Designing a nanobody against a DUF4286 family protein

The starting design is a 123-residue nanobody (VHH), and its target is a DUF4286 family protein from Bacteroidales, or possibly one domain of it. All structures and outcomes here are computed predictions, and none is a laboratory measurement.

Target sequence: MIVYNTTFHIHKDIVDECLEYLKNSYIPKASESGILYSPYLRRILDSRNEEGESFSVQFHTRDIDSLNEWVRKEGGALQQDLIGRYKEKIAGFSTLLEDIELPK

Starting nanobody: QVQLVESGGGLAQAGGSLRLSCAASGRTISDLTMAWFRQPPGKEREFVAAGNEPYGTTYYADSVKGRFTISRDNAKNTVYLQMNSLKPEDTAVYYCAAADNRFSLRGKYYDYWGQGTQVTVSS

In silico complex, binder last:
């Protein structure tokens, strides 16, 4: 199983508003089709500085092919809306994680 | 290692057009966020346009929206900036930039930069 993680760097002036947008619009829309599921929104501790703060949005997905389909079909509209709304006050980068089974 | 080389700058009349090219080497641009920035005389570098091909997204500064178009040719590993309806305020050194695995309208998040090409728009 794959975790699709995006780390957002959010400018201090818009942190509260952007978190509401992530919770109420971005995350619901990103998981609407079911390709991405089990969302988490996490504050990254010790990331606060004079410019802003960082947050992680994570989803599970079945495999890399499913993620690539989601990016091609749905991811663009979400990225366009997010960047269009916050412009230079938000940056992001994505990482892929694979679950490694732990003993009970 | 990514190397970026801009070309196509020069002198234009107000209302004219120019097309800038950014030839990339070292990596395919299909894996990168590609962007154009510019530095007007006596001003700080500012964002112009960006594209992320896997997401199919493009972004433009408000000052160039509707006049400039970013595009790419993956076969030539080249990014373009078509500049139409040029204005004297478009006079600047234009830079091509690339980022691995990132997206931002701020230059600090871009890892690779070209040397720049001068665009001068006379009235």
């Amino acid at each position: 199983m794959i975790v699709y993680n995006t780390t957002f760097h959010i400018h201090k002036d818009i942190v509260d508003e952007c978190l509401e947008y992530l919770k109420n619009s971005y995350i619901p829309k990103a998981s609407e089709s079911g390709i991405l599921y089990s969302p988490y929104l996490r504050r990254i501790l010790d990331s606060r500085n004079e410019e802003g703060e960082s947050f992680s949005v994570q989803f599970h997905t079945r495999d890399i092919d499913s993620l690539n389909e989601w990016v091609r079909k749905e991811g663009g509209a979400l990225q366009q809306d997010l960047i269009g709304r916050y412009k230079e006050k938000i940056a992001g980068f994505s990482t892929l994680l694979e679950d490694i089974e732990l003993p009970k | 290692q990514v190397q970026l080389v801009e070309s196509g700058g020069g002198l234009a009349q107000a209302g004219g057009s120019l097309r800038l090219s950014c030839a990339a080497s070292g990596r395919t641009i299909s894996d990168l966020t590609m962007a154009w920035f510019r530095q007007p005389p006596g001003k700080e570098r500012e964002f112009v346009a960006a594209g992320n091909e896997p997401y199919g997204t493009t972004y433009y500064a408000d000052s160039v929206k509707g006049r400039f178009t970013i595009s790419r040719d993956n076969a030539k590993n080249t990014v373009y900036l078509q500049m139409n309806s040029l204005k004297p305020e478009d006079t600047a050194v234009y830079y091509c930039a690339a980022a691995d695995n990132r997206f931002s309208l701020r230059g600090k998040y871009y890892d690779y930069w070209g040397q720049g090409t001068q665009v001068t728009v006379s009235s």

With each chain numbered sequentially, the nanobody sits on the target through two loops. In CDR2, Tyr55, Thr57, Thr58 and Tyr59 lie along the target's helical surface from Val71 to Ile83. CDR3 runs beside the target's strand from Ala91 to Phe93, with its Phe103 hydrogen bonded backbone to backbone with the target's Gly92. The binder's Arg106 and Lys108 form salt bridges to the target's Glu51. Each trial mutates the running best and is compared with it.

Trial 1. Q: What happens on changing asparagine 101 to valine and arginine 102 to glutamine in CDR3? A: The design is far more likely to bind, by the model, and both mutations carry forward. Val101 packs on the target's Phe93, which asparagine only grazed. Gln102 trades arginine's packing on that ring for hydrogen bonds to the target's Gln79, Ser94 and Gly92 backbone. The binder's Phe103 gains the target's Phe8, Leu82 and Ile90, although its Tyr59 and Leu105 lose some helix contacts. The loop seems better seated, but this trial cannot divide the credit.

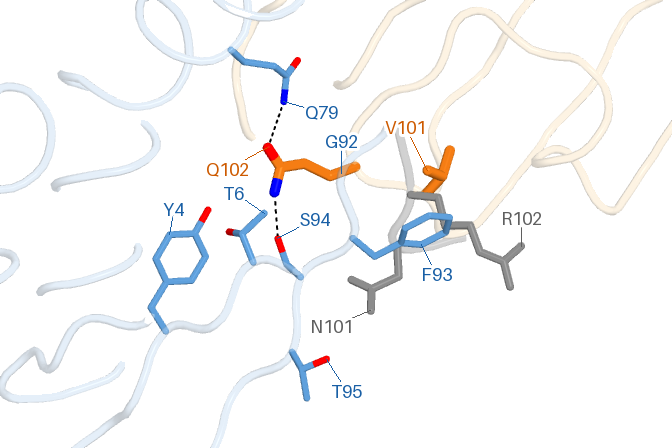
Asparagine 101 to valine and arginine 102 to glutamine near the target's Gln79, Gly92, Phe93 and Ser94, with old side chains gray, new ones orange and target residues blue. Here and below, any dashes link polar atoms that lie close in one sampled model; the text counts only contacts that most of the models share.

Trial 2. Q: What comes of serine 104 to alanine? A: The model finds binding more likely, and this becomes the running best. Serine brushes the target's Ile90 and Ala91, and alanine brushes only Ala91. The binder's Gln102 gains a hydrogen bond to the target's Tyr4. Removing a hydroxyl beside nonpolar residues may help the loop settle.

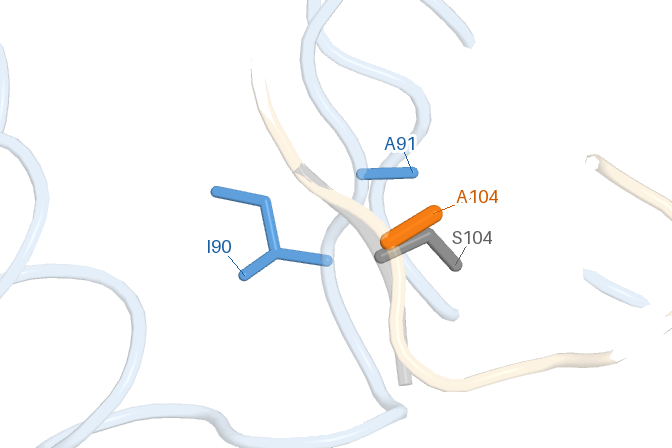
Serine 104 to alanine, beside the target's Ile90 and Ala91.

Trial 3. Q: How does threonine 57 to asparagine fare in CDR2? A: It is less likely to bind, by the model, so threonine stays. Asn57 keeps the hydrogen bond to the target's Gln79 and adds one to the Gly76 backbone, while the binder's Tyr59 gains helix contacts. However, Asn57 no longer packs on Gln79, and the binder's Phe103 loses the target's Leu82. The added polar bonds may not repay the lost packing.

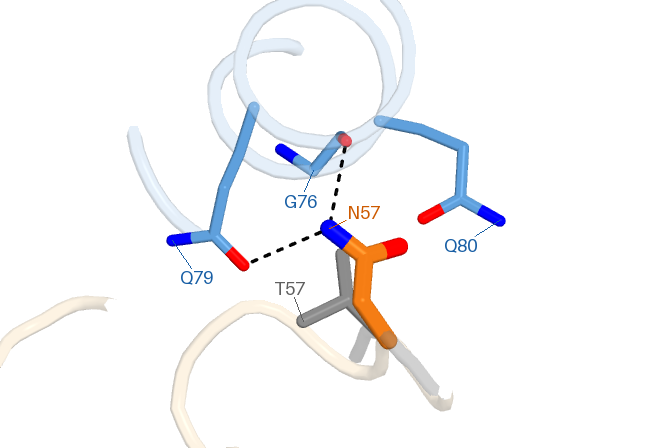
Threonine 57 to asparagine, with the target's Gly76, Gln79 and Gln80.

Trial 4. Q: What about asparagine 52 to aspartate with threonine 58 to tyrosine? A: Predicted binding becomes less likely, and neither is kept. Asp52 turns a glancing contact with the target's Gln79 into a hydrogen bond, and Tyr58 keeps threonine's backbone bond to the target's Gln80. In CDR3, Gln102 loses the target's Tyr4 and Phe103 loses its Leu82, suggesting that one or both mutations disturb that loop's fit.

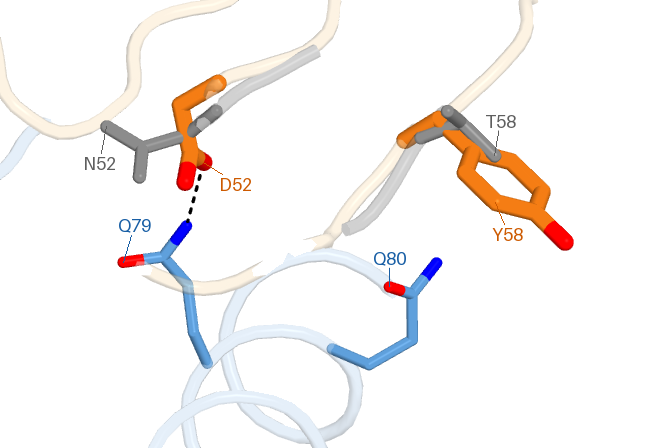
Asparagine 52 to aspartate and threonine 58 to tyrosine, near the target's Gln79 and Gln80.

Trial 5. Q: What does tyrosine 109 to leucine do in CDR3? A: It makes the design far less likely to bind, by the model, and is discarded. Tyrosine packs against the target's His9, Ala91 and Phe93, whereas the leucine variant cannot be placed reliably on the target. This patch of strands may need a broad, flat ring.

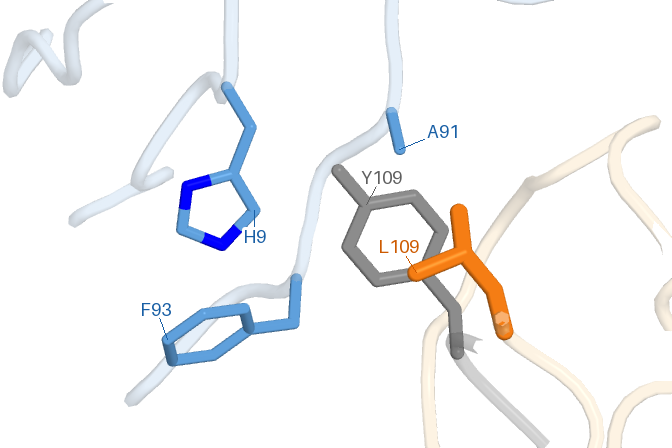
Tyrosine 109 to leucine, with the target's His9, Ala91 and Phe93.

Trial 6. Q: What follows from threonine 58 to serine with leucine 105 to valine? A: The modelled chance of binding falls sharply, so the running best stands. Ser58 preserves the backbone bond to the target's Gln80. Val105 still meets the target's Lys87 and Glu88 but loses its Ile83, and the binder's Tyr109 loses the target's His9. Valine's shorter reach is a plausible cause, though serine may contribute.

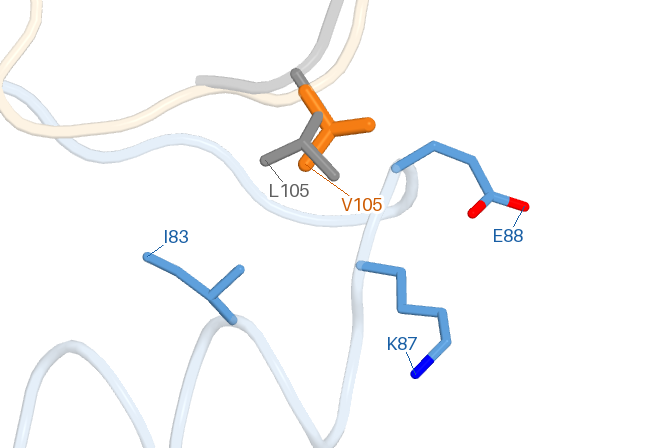
Leucine 105 to valine, beside the target's Ile83, Lys87 and Glu88.

Trial 7. Q: How do lysine 108 to leucine and tyrosine 109 to tryptophan do together? A: By the model, the pair is far less likely to bind, and it is dropped. Leu108 gives up the salt bridge to the target's Glu51 and finds no lasting partner. Trp109 packs on the same target residues as tyrosine. The larger ring may fit poorly, or leucine may be unsuitable, and the contacts cannot say which.

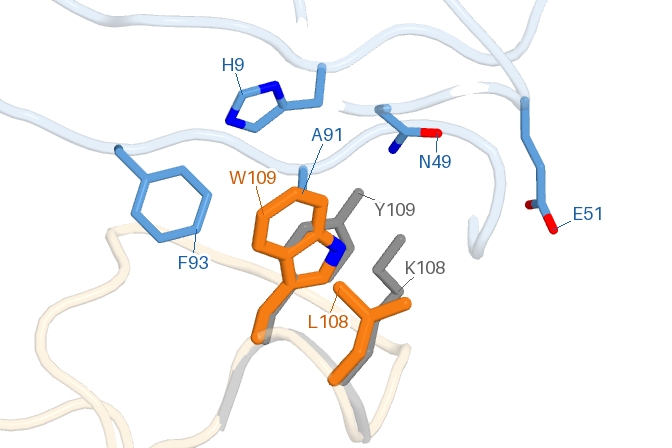
Lysine 108 to leucine and tyrosine 109 to tryptophan, with the target's His9, Glu51, Ala91 and Phe93.

Trial 8. Q: And tyrosine 109 to serine? A: Binding is far less likely in the model, and tyrosine remains. Serine only skims the target's Ala91, leaving His9 and Phe93, and the binder's Val101 also loses Phe93. A hydroxyl without the ring apparently cannot hold this patch.

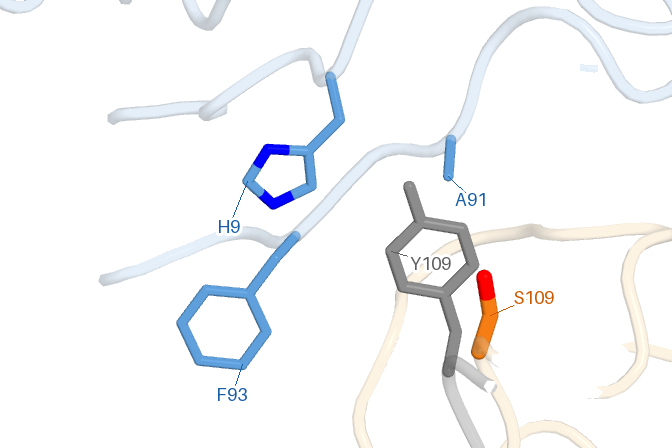
Tyrosine 109 to serine, with the target's His9, Ala91 and Phe93.

Trial 9. Q: What is the effect of tyrosine 55 to phenylalanine with glutamine 102 to phenylalanine? A: This variant is far less likely to bind, by the model, and is set aside. Phe55 still packs on the target's helical surface but cannot hydrogen bond to its Tyr4. Phe102 keeps the backbone bond to the target's Gly92 and packs on Ser94, losing glutamine's bonds to Tyr4, Thr6 and Ser94. The binder's Phe103 also loses the target's Leu82. Leaving those target hydroxyls without their partners may be costly.

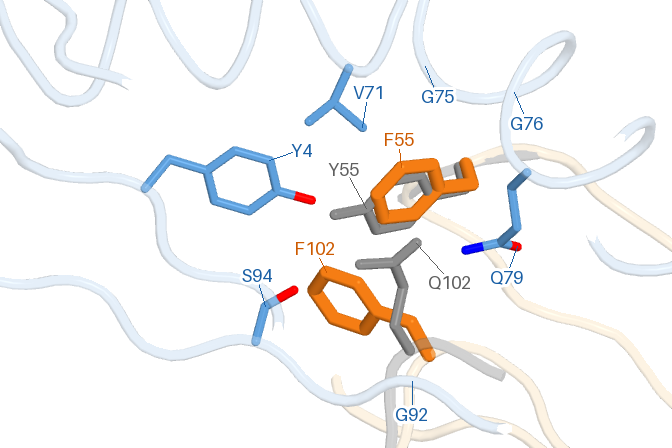
Tyrosine 55 to phenylalanine and glutamine 102 to phenylalanine, with the target's Tyr4, Val71, Gln79, Gly92 and Ser94.

Trial 10. Q: Where does leucine 105 to asparagine lead? A: The model rates it less likely to bind, so leucine is retained. Like valine, asparagine packs on the target's Lys87 and Glu88 but misses Ile83. This single mutation supports the idea that nonpolar reach to Ile83 matters.

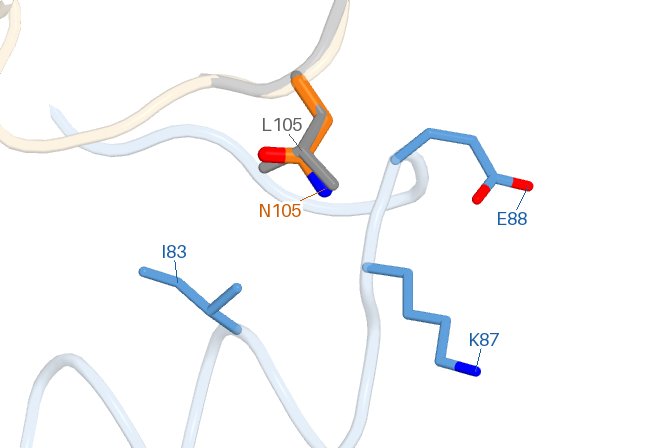
Leucine 105 to asparagine, beside the target's Ile83, Lys87 and Glu88.

Trial 11. Q: What if the mutation is glutamine 102 to arginine, the starting residue? A: The predicted likelihood of binding drops steeply, and glutamine stays. Arginine hydrogen bonds to the target's Tyr4, Thr6, Tyr26 and Gln79 and keeps the Gly92 backbone bond, but loses Ser94. This rich network does not explain the drop, though fitting a long, charged side chain among neutral partners may carry a penalty. The comparison shows that glutamine matters in its own right.

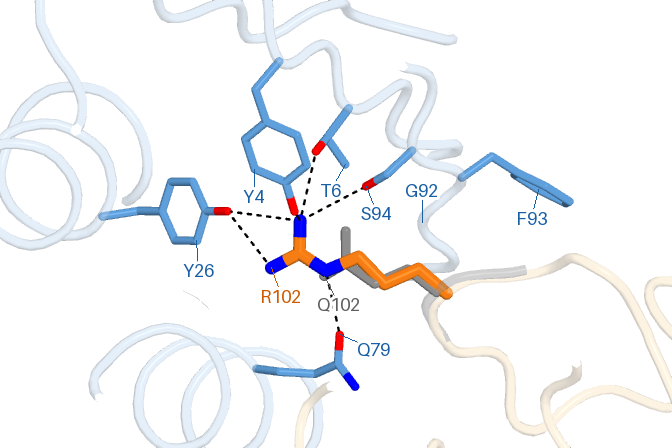
Glutamine 102 to arginine, among the target's Tyr4, Thr6, Tyr26, Gln79 and Ser94.

Trial 12. Q: How does tyrosine 109 to lysine turn out? A: It is far less likely to bind, by the model, and goes no further. No dependable bound arrangement emerges. A flexible, charged chain is probably a poor substitute for a ring against the target's His9, Ala91 and Phe93.

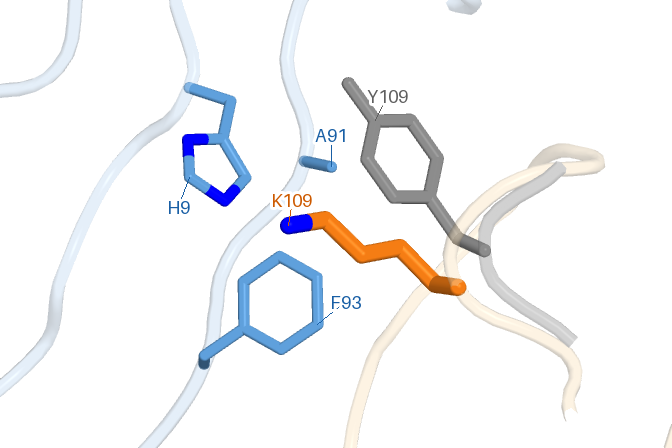
Tyrosine 109 to lysine, with the variant laid onto the earlier design's pose beside the target's His9, Ala91 and Phe93.

Trial 13. Q: What happens with tyrosine 55 to arginine and alanine 104 to serine? A: The model makes binding far less likely, and both are dropped. Arg55 leaves the target's Tyr4, Gly75 and Gln79, packing on Leu67 and Val71 and bonding to Asn68. The binder's Thr57 switches its hydrogen bond from the target's Gln79 to Gln80, while Gln102 and Phe103 lose the target's Tyr4 and Leu82, respectively. Ser104 again brushes the target's Ile90 and Ala91. The pose seems to shift, but since serine reverses an earlier gain, arginine cannot take all the blame.

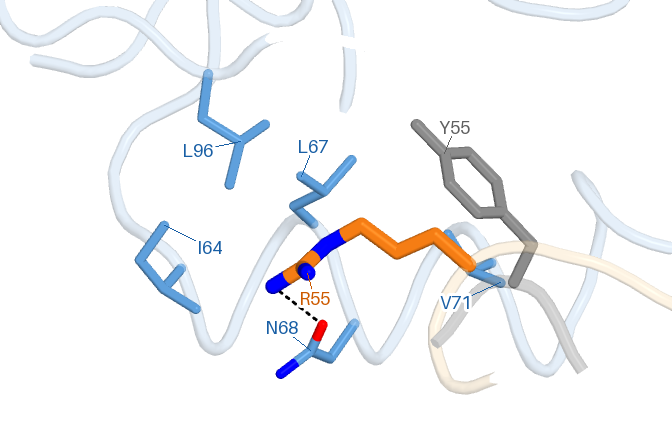
Tyrosine 55 to arginine, with the old binder laid onto the new pose near the target's Leu67, Asn68 and Val71.

Trial 14. Q: What results from tyrosine 55 to phenylalanine with lysine 108 to glutamate? A: The design is about as likely to bind as before, by the model, and the running best is unchanged. Phe55 keeps its helix packing without the bond to the target's Tyr4. Glu108 replaces the salt bridge with a like charge near the target's Glu51. Unless the mutations offset each other, neither lost interaction seems essential, which points toward Phe102 in trial 9 and Trp109 in trial 7.

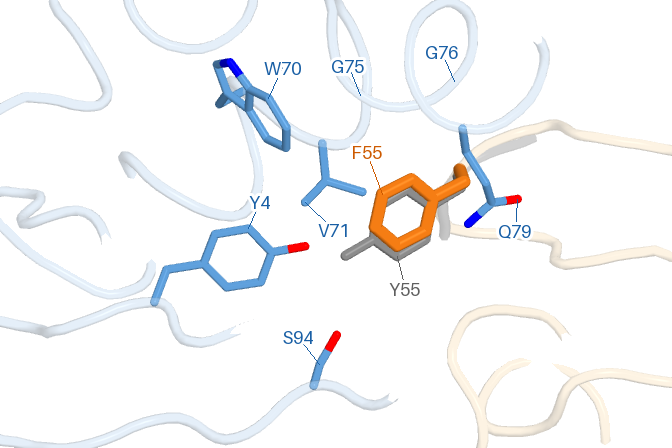
Tyrosine 55 to phenylalanine, with the target's Tyr4, Val71, Gly75, Gly76 and Gln79.

Trial 15. Q: What about glutamine 102 to methionine? A: Modelled binding is less likely, so glutamine is kept. Methionine retains the backbone bond to the target's Gly92 and packs on Thr6, Gly92 and Phe93, but forms no bonds to the hydroxyls of Tyr4, Thr6 and Ser94. Similar size seems insufficient without the neutral amide.

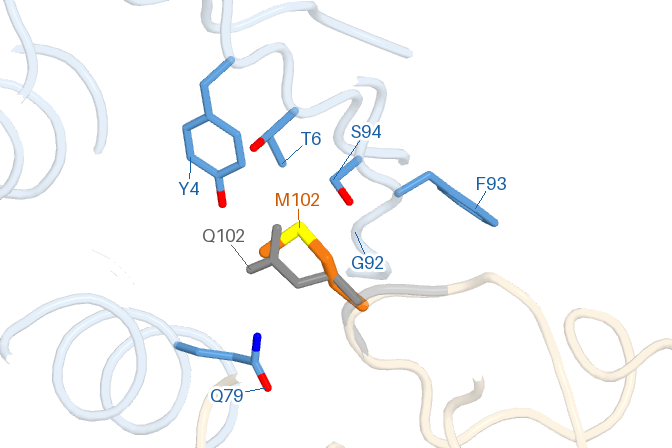
Glutamine 102 to methionine, among the target's Tyr4, Thr6, Gly92, Phe93 and Ser94.

Trial 16. Q: How do valine 101 to leucine and arginine 106 to serine fare? A: Together they leave the design far less likely to bind, by the model, and neither is adopted. Leu101 packs on the target's Phe93 as valine does. Ser106 loses the salt bridge to the target's Glu51 and only grazes Glu88. Losing arginine at this acidic patch is the more visible cause, but it is not tested alone.

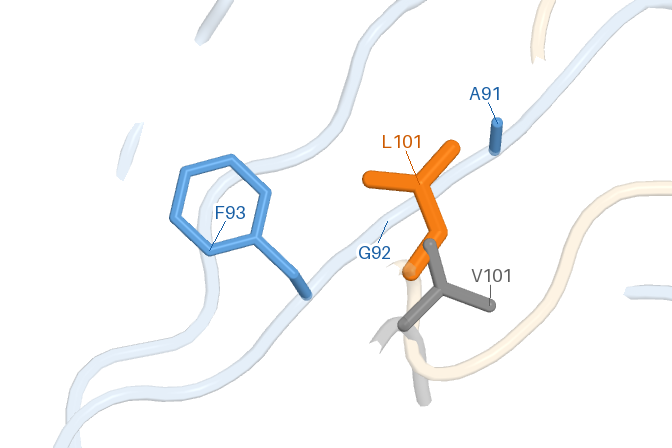
Valine 101 to leucine, beside the target's Ala91, Gly92 and Phe93.

Trial 17. Q: What comes of tyrosine 55 to leucine with lysine 108 to histidine? A: The model judges binding far less likely, and the running best holds. Leu55 packs on the target's helical surface without bonding to its Tyr4, and His108 scarcely reaches the target's Glu51. Trial 14 tolerates the loss of both bonds, so the missing ring at binder position 55 may matter, though histidine could also contribute.

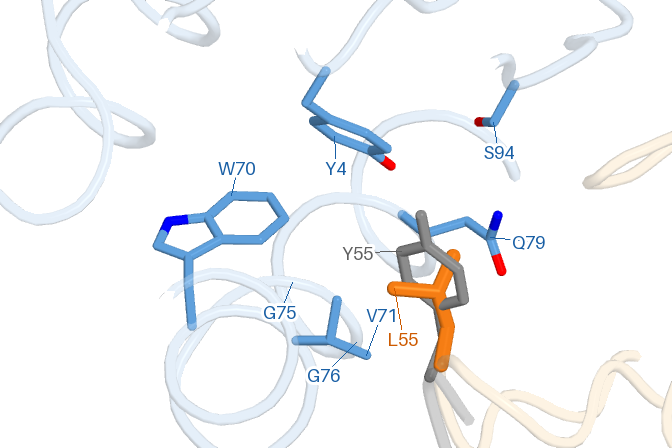
Tyrosine 55 to leucine, with the target's Tyr4, Val71, Gly75, Gly76 and Gln79.

The overall best is the design from trial 2, carrying asparagine 101 to valine, arginine 102 to glutamine and serine 104 to alanine. By the model, it is far more likely to bind than the start. Its interface is confidently predicted and includes a salt bridge from the binder's framework Asp62 to the target's Lys87.

Final nanobody: QVQLVESGGGLAQAGGSLRLSCAASGRTISDLTMAWFRQPPGKEREFVAAGNEPYGTTYYADSVKGRFTISRDNAKNTVYLQMNSLKPEDTAVYYCAAADVQFALRGKYYDYWGQGTQVTVSS

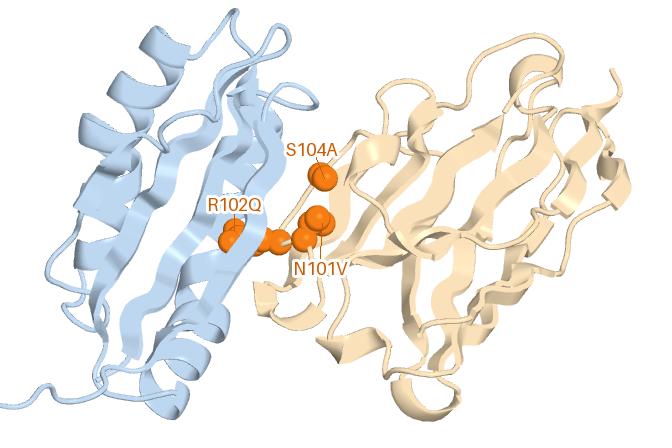
The whole final complex, with the target pale blue, the binder pale orange and side chains that differ from the start as orange spheres.

For this target, the predictions favor a CDR3 paired backbone to backbone with the target's Gly92. They favor a neutral amide at binder position 102, facing the target's Tyr4, Thr6 and Ser94, a small alanine at 104, leucine at 105 to reach the target's Ile83, and tyrosine at 109 over the target's His9, Ala91 and Phe93. The binder's Phe103, never mutated, supplies broad nonpolar packing. Its Val101 on the target's Phe93 and its Arg106 by the target's Glu51 and Glu88 look worth keeping, though neither is tested alone. In CDR2, the predictions favor threonine at 57 and probably an aromatic ring at 55, while the charge at CDR3 position 108 appears negotiable.

The predictions disfavor charged or nonpolar replacements at binder position 102, shorter or polar side chains at 105, losing the ring at 109, and adding hydrogen bonds at the expense of packing.